# Editing a nanobody against a Burkholderia NIPSNAP protein

The target is a NIPSNAP domain-containing protein from Burkholderia.

Target sequence: MFIEHRTYTIRPGKTLEYLDLYGRLGWPAHSEHSVCKGHYYSDVGQLCRVVSMWEYESLEDRAKRGAALRADPRWQEVIPQIASLVTDIQSNLLLPSSFWEETRK

Starting nanobody, numbered sequentially along the chain: EVQLVESGGGLVQAGGSLRLSCAASGSISFRDEMRWYRQAPGKQRELVASIELNGYIEYVDSVKGRFTISRDNAENTLYLQMNSLKPEDTAVYYCWDRLIFSTAPGYWGQGTQVTVSS

The predicted pose of the binder on its target:
């Protein structure tokens, strides 16, 4: 099990437009195919950032869920609009800390 | 539309090195996963190396320690450094790319020939 931590940089002045578009048209599809652990945007500090965290059991699980999302017609329809608003993407794979896993059990 | 162009192939003696490049052009958005494949005469195309958006890298066992995949985001270019080349590395090498904001399963280059003489 791991967390994919994604950070999108949004075009200046477009963060709320991105959130409205993604929330209405992208989120229904994305949340059906993957387990979101959090979705946030920055208000102070590094602005124009949207941060999300997605849980996967393995890289194979991530690949399977990614393929299902790419095949979803709702996702296919919204992608060009999202792409026009995003200027950078970062992705990190995170492992749970051992103390955190012990606490959750 | 995305076009991928491989370069850097050629003829080299066993034990030599080559550096392959794959330049992307056209409507490039953010890249998800990028791969090198190869196909020897009479054989099926096989994965050689992959690199994901997060930097995770995999190699096929036969090239581990000899080949290095890397990418240059500023230049939109994928690289394959091939050292200690063997005659069995002779093949057409293809790059493959998947874009984050594309519905296509992936895009292929046209390939570049690598020939390793004994």
């Amino acid at each position: 099990m791991f967390i994919e931590h994604r950070t999108y940089t949004i075009r200046p002045g477009k963060t709320l437009e991105y959130l409205d578009l993604y929330g209405r048209l992208g989120w229904p599809a994305h949340s059906e195919h993957s387990v979101c652990k959090g979705h946030y945007y920055s208000d102070v500090g590094q602005l124009c950032r949207v941060v999300s965290m997605w849980e996967y059991e393995s890289l194979e699980d991530r690949a399977k869920r990614g393929a299902a999302l790419r095949a979803d017609p709702r996702w296919q329809e919204v992608i060009p609009q999202i792409a026009s608003l995003v200027t950078d993407i970062q992705s990190n794979l995170l492992l749970p800390s051992s103390f955190w896993e012990e606490t959750r059990k | 539309e995305v076009q991928l162009v491989e370069s850097g192939g050629g003829l080299v003696q066993a034990g030599g090195s080559l550096r392959l490049s794959c330049a992307a052009s056209g409507s490039i958005s953010f890249r998800d996963e990028m791969r090198w494949y190869r196909q020897a005469p009479g054989k099926q195309r096989e994965l050689v190396a992959s690199i994901e958006l997060n930097g995770y890298i995999e190699y096929v066992d036969s090239v581990k320690g000899r080949f290095t995949i890397s990418r240059d985001n500023a230049e939109n270019t994928l690289y394959l450094q091939m050292n200690s080349l063997k005659p069995e590395d002779t093949a057409v090498y293809y790059c493959w790319d998947r874009l984050i904001f594309s519905t296509a399963p992936g895009y292929w280059g046209q390939g570049t020939q690598v020939t390793v003489s004994s």

All structures and binding effects here are computed predictions, not measurements.

## 1. Positions 32 and 98

With D to E at position 32 and R to L at position 98, the variant is predicted to bind far better than its parent, the starting nanobody. In CDR1, D32 forms a salt bridge with target R62, and the longer E32 also reaches target R6, despite lying near the target's acidic E4. In CDR3, L98 packs against target R70 as R98 does, but without the like charge. Better charge matching probably helps, though the edits cannot be credited separately. This variant becomes the parent.

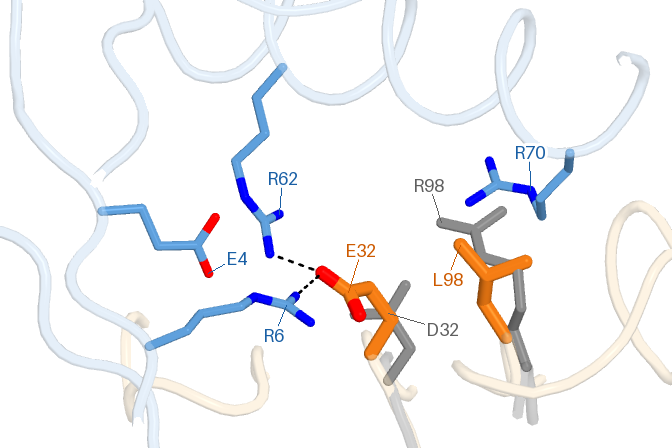
D to E at position 32 and R to L at position 98, with old side chains gray, new ones orange, and target E4, R6, R62 and R70 blue. The close-ups each come from a single predicted structure, whose polar contacts are dashed; only those that persist from model to model count as bonds in the text.

## 2. Positions 54, 99 and 100

For N to S at position 54, L to G at position 99 and I to V at position 100, predicted binding is much lower. In the parent, N54 rests on target S91 and L93, I100 meets target I89, and L99 has no lasting contact. The variant cannot be placed reliably, so contacts do not identify the cause. Glycine may loosen CDR3. The parent stays.

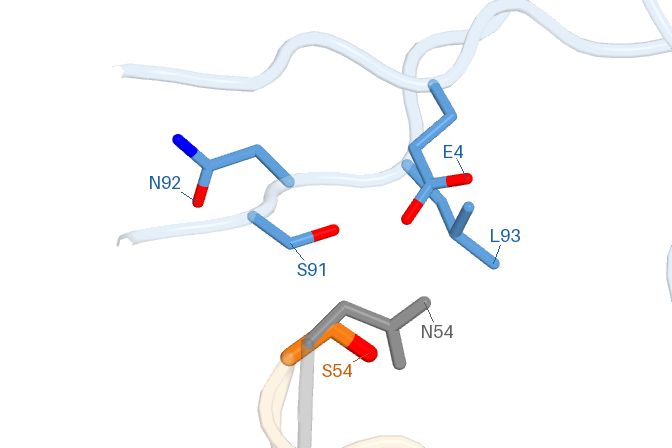
N to S at position 54, overlaid on the parent's pose near target S91, N92 and L93.

## 3. Positions 30 and 101

F to H at position 30 and F to I at position 101: modelled binding deteriorates sharply versus the parent. The binder's F30 lies along target V86 through I89, while F101 nestles among target I79, I82, A83, V86 and I89. No dependable pose emerges, but a more polar ring and a smaller branched side chain plausibly cover these surfaces less well. Both edits are dropped.

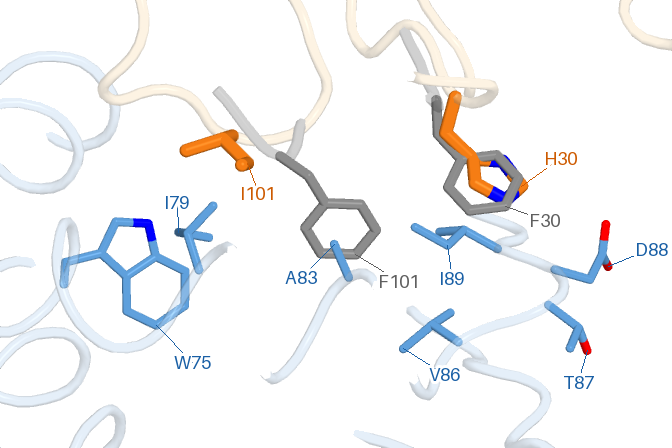
F to H at position 30 and F to I at position 101, overlaid on the parent's pose near target I79, A83, V86 and I89.

## 4. Position 58

The variant with E to K at position 58 is expected to bind about as well as the parent. Neither side chain at this CDR2 position keeps contact with the target, which may explain why reversing the charge matters so little. The parent retains E58.

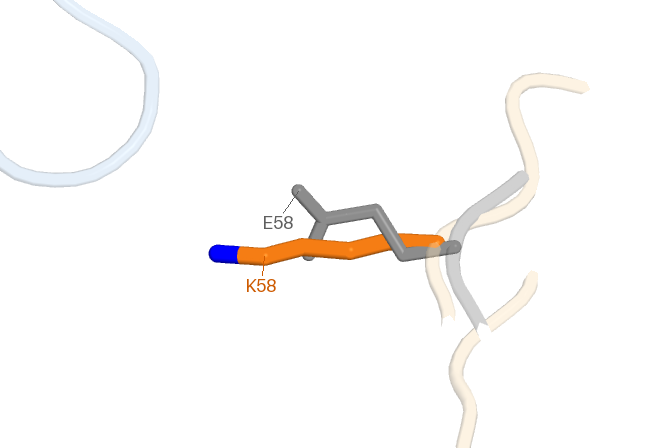
E to K at position 58, with no target residue close enough to draw.

## 5. Positions 30, 100 and 101

For F to K at position 30, I to V at position 100 and F to W at position 101, computed binding is much lower. All three parent residues touch target I89, and the variant's placement is uncertain. Lysine brings charge where a ring packs, and tryptophan may crowd the patch that F101 occupies. Either could be costly, and the parent stands.

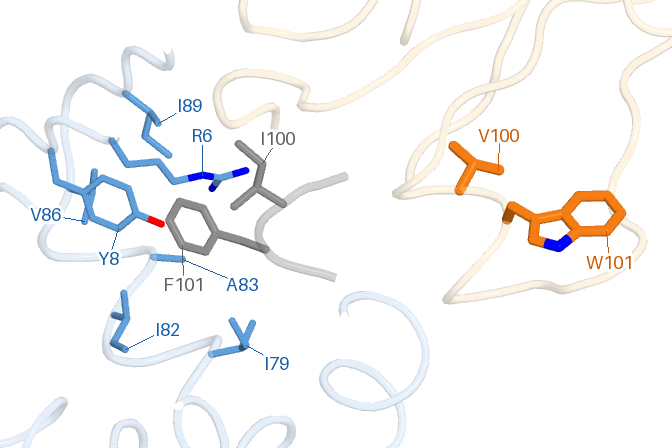
I to V at position 100 and F to W at position 101, overlaid on the parent's pose near target Y8, I79, I82 and I89.

## 6. Positions 100 and 101

I to E at position 100 and F to M at position 101: predicted binding falls far below the parent's. The original pair meets hydrophobic target residues around I89, whereas the variant has no trustworthy pose. Burying a carboxylate costs it its water, and flexible methionine may substitute poorly for a flat ring. Neither edit is kept.

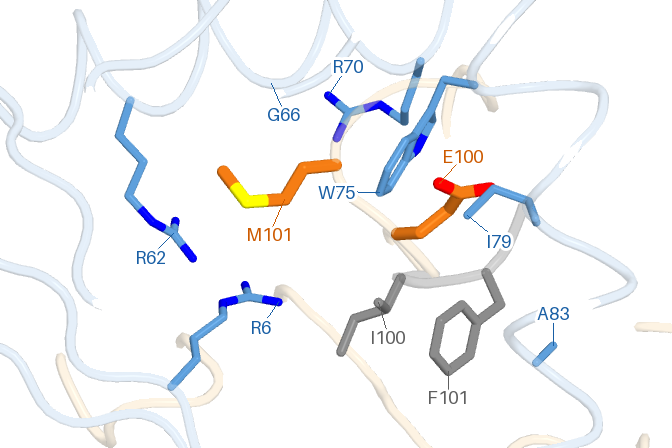
I to E at position 100 and F to M at position 101, overlaid on the parent's pose near target R6, R62, I79 and A83.

## 7. Positions 98 and 102

With L to Y at position 98 and S to W at position 102, the variant is predicted to be a far worse binder than the parent. The parent's L98 leans on target R70, and S102 only grazes target R70 and I79. Bulky aromatics may not fit beside these helical residues, though no reliable pose confirms this. The parent is unchanged.

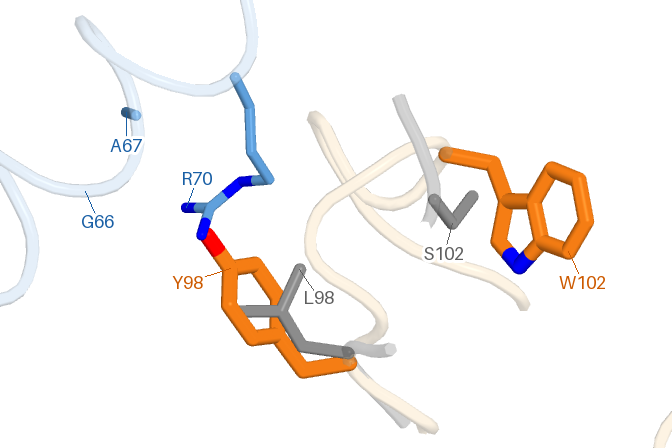
L to Y at position 98 and S to W at position 102, overlaid on the parent's pose near target G66, A67 and R70.

## 8. Position 104

For A to P at position 104, modelled binding is much lower. The binder's A104 merely brushes target R70, and the variant cannot be positioned confidently, so contacts explain little. Proline restricts the backbone and removes an amide hydrogen, which could distort CDR3. Alanine stays.

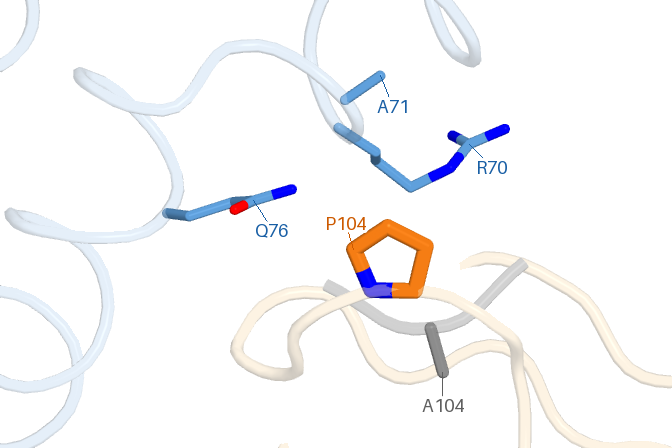
A to P at position 104, near target R70, A71 and Q76.

## 9. Positions 52 and 100

E to Y at position 52 and I to R at position 100: computed binding deteriorates greatly versus the parent. The edits remove the salt bridge from E52 to target R62 and put a charge where I100 meets target I89. Arginine may suit that nonpolar contact poorly, especially with target R6 nearby, but paired edits and an unsettled pose leave the cause open. The variant is discarded.

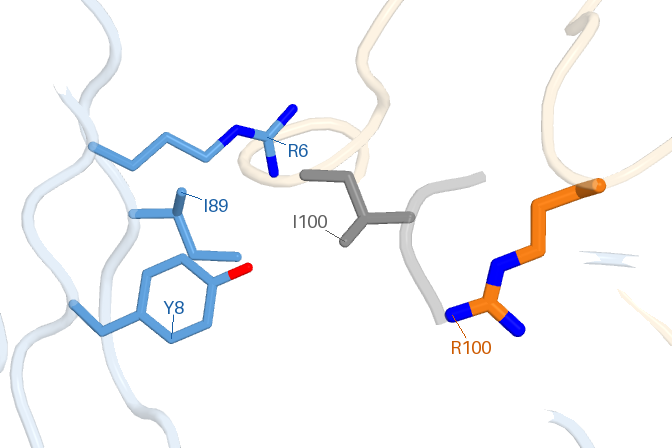
I to R at position 100, overlaid on the parent's pose near target R6, Y8 and I89.

## 10. Position 100

The variant with I to V at position 100 is predicted to be a better binder than the parent. V100 still touches target I89, while the binder's L53 gains contact with I89 and its F101 with target Y8. Trimming one carbon may let these neighbours settle closer. The losses in variants 2 and 5 therefore probably stem from their other edits. This variant becomes the parent.

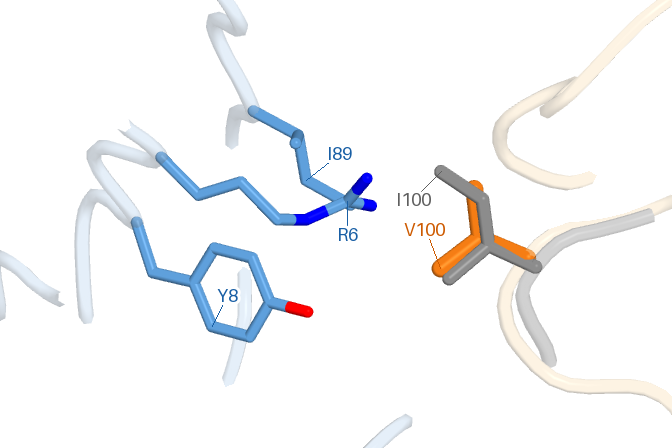
I to V at position 100, near target R6, Y8 and I89.

## 11. Positions 29, 52 and 54

For S to I at position 29, E to Y at position 52 and N to S at position 54, predicted binding is higher. In CDR2, Y52 trades the salt bridge with target R62 for packing against target L59. S54 touches target S91 and L93, where this parent's N54 reaches only S91. The binder's Y56 gains target L93, its L53 loses target I89, and position 29 has no consistent contact before or after.

Improved CDR2 packing is a plausible explanation, although no edit is isolated. The result also points suspicion toward G99 in variant 2 and R100 in variant 9. All three edits carry forward.

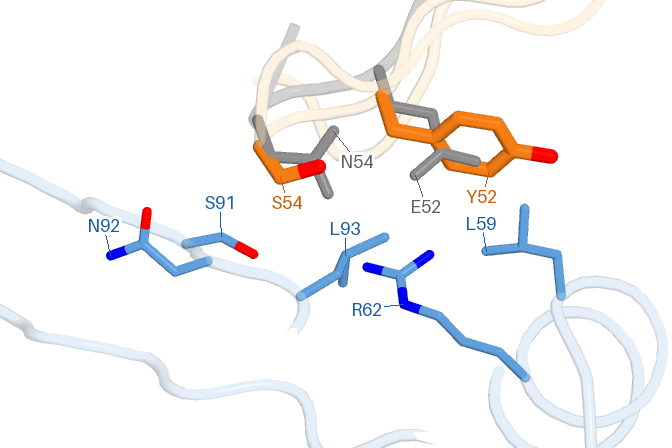
E to Y at position 52 and N to S at position 54, near target L59, R62, S91 and L93.

## 12. Position 52

Y to F at position 52: modelled binding holds about steady versus the parent. Both rings sit against target L59, suggesting that the hydroxyl contributes little. The parent keeps Y52.

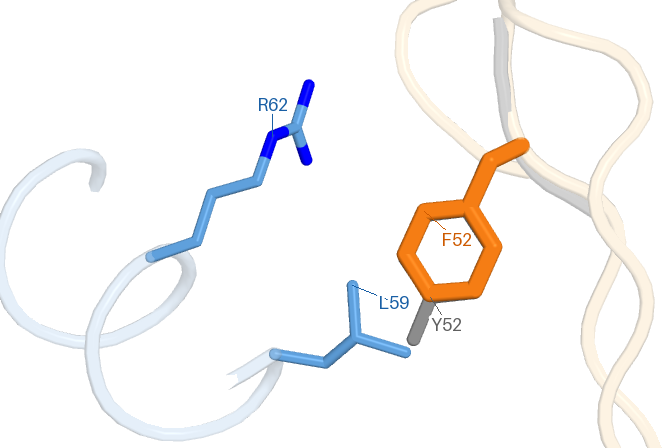
Y to F at position 52, near target L59 and R62.

## 13. Positions 52 and 54

With Y to E at position 52 and S to T at position 54, the variant is expected to bind worse than the parent. E52 only skims target L59 and R62, without regaining its salt bridge, and the binder's Y56 loses target L93. T54 preserves serine's contacts with target S91 and L93. Losing the ring seems the likelier cause, but threonine may contribute. Neither edit is kept.

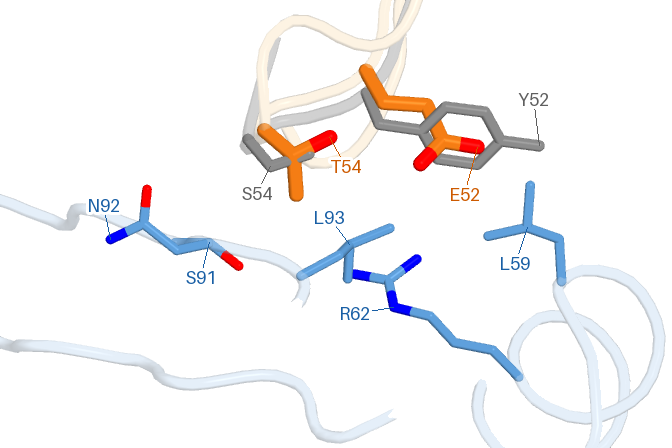
Y to E at position 52 and S to T at position 54, near target L59, R62, S91 and L93.

## 14. Positions 98 and 100

For L to Q at position 98 and V to W at position 100, computed binding is much lower. Q98 stays against target R70 and adds a hydrogen bond to it. W100 keeps target I89 while packing against and hydrogen bonding to target Y8, and the binder's L53 regains target I89. These gains do not explain the loss. Strain from tryptophan's bulk, or the cost of taking polar groups out of water, may outweigh them. The parent stays.

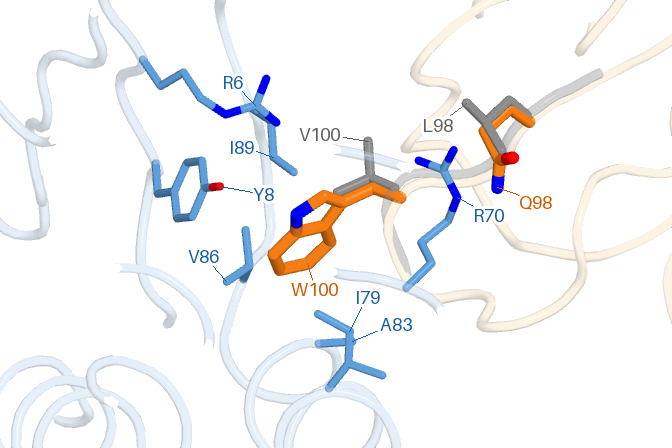
L to Q at position 98 and V to W at position 100, near target Y8, R70 and I89.

## 15. Positions 99 and 100

L to G at position 99 and V to M at position 100: predicted binding drops steeply versus the parent. No convincing pose is found. L99 lacks a stable target contact but may support the loop's shape, as in variant 2. Methionine may also fit against target I89 less neatly than valine. Both edits are dropped.

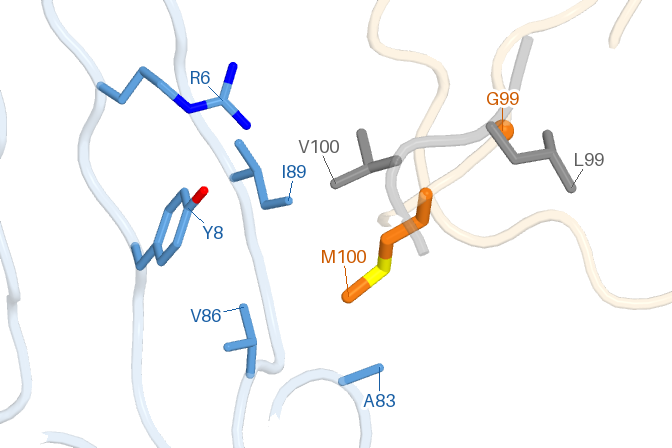
L to G at position 99 and V to M at position 100, near target R6, Y8, V86 and I89.

## 16. Position 54

The variant with S to D at position 54 is predicted to be a far worse binder than the parent. S54 lies against the target strand bearing S91 and L93, while the variant's placement is unresolved. A carboxylate there may lose water without finding a positive partner. Serine stays.

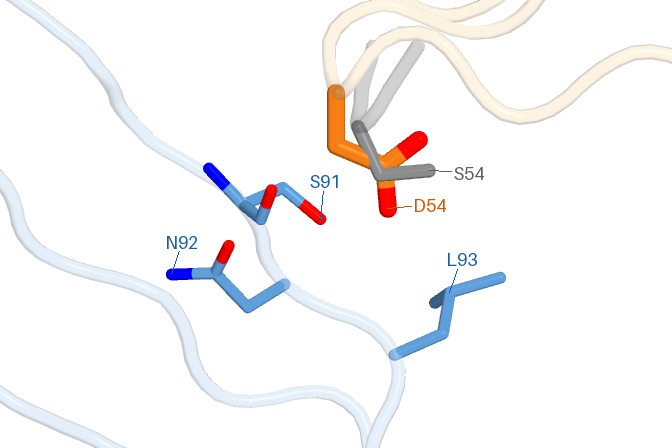
S to D at position 54, overlaid on the parent's pose near target S91, N92 and L93.

## What this target wants from a binder

Variant 11 is the best overall, with a confidently modelled interface and far better predicted binding than the start. Its changed residues are I29, E32, Y52, S54, L98 and V100.

Final sequence: EVQLVESGGGLVQAGGSLRLSCAASGSIIFREEMRWYRQAPGKQRELVASIYLSGYIEYVDSVKGRFTISRDNAENTLYLQMNSLKPEDTAVYYCWDLLVFSTAPGYWGQGTQVTVSS

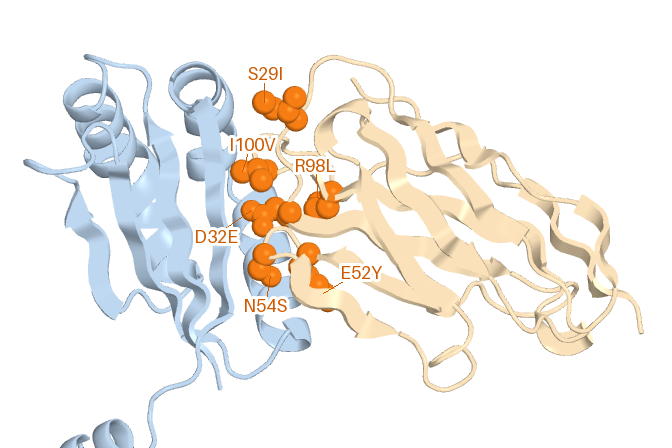
The final complex, with the target pale blue, the binder pale orange and side chains that differ from the start as orange spheres.

The predictions favor a hydrophobic centre around target I89: the binder's F30 along the strand, a compact V100, and F101 reaching target I79, I82, A83 and V86. Around it, they favor acidic E32 facing target R6 and R62 together with nonpolar L98 beside target R70. In CDR2, they favor tyrosine or phenylalanine at position 52 against target L59 and a small neutral residue at 54, with L53 and Y56 covering target S91, L59 and L93.

They disfavor aspartate at binder position 54 and proline at 104. Less certainly, because those edits come in combinations, they also disfavor replacing F30 or F101, glycine at 99, charge or extra bulk at 100, and large aromatics at 98 and 102.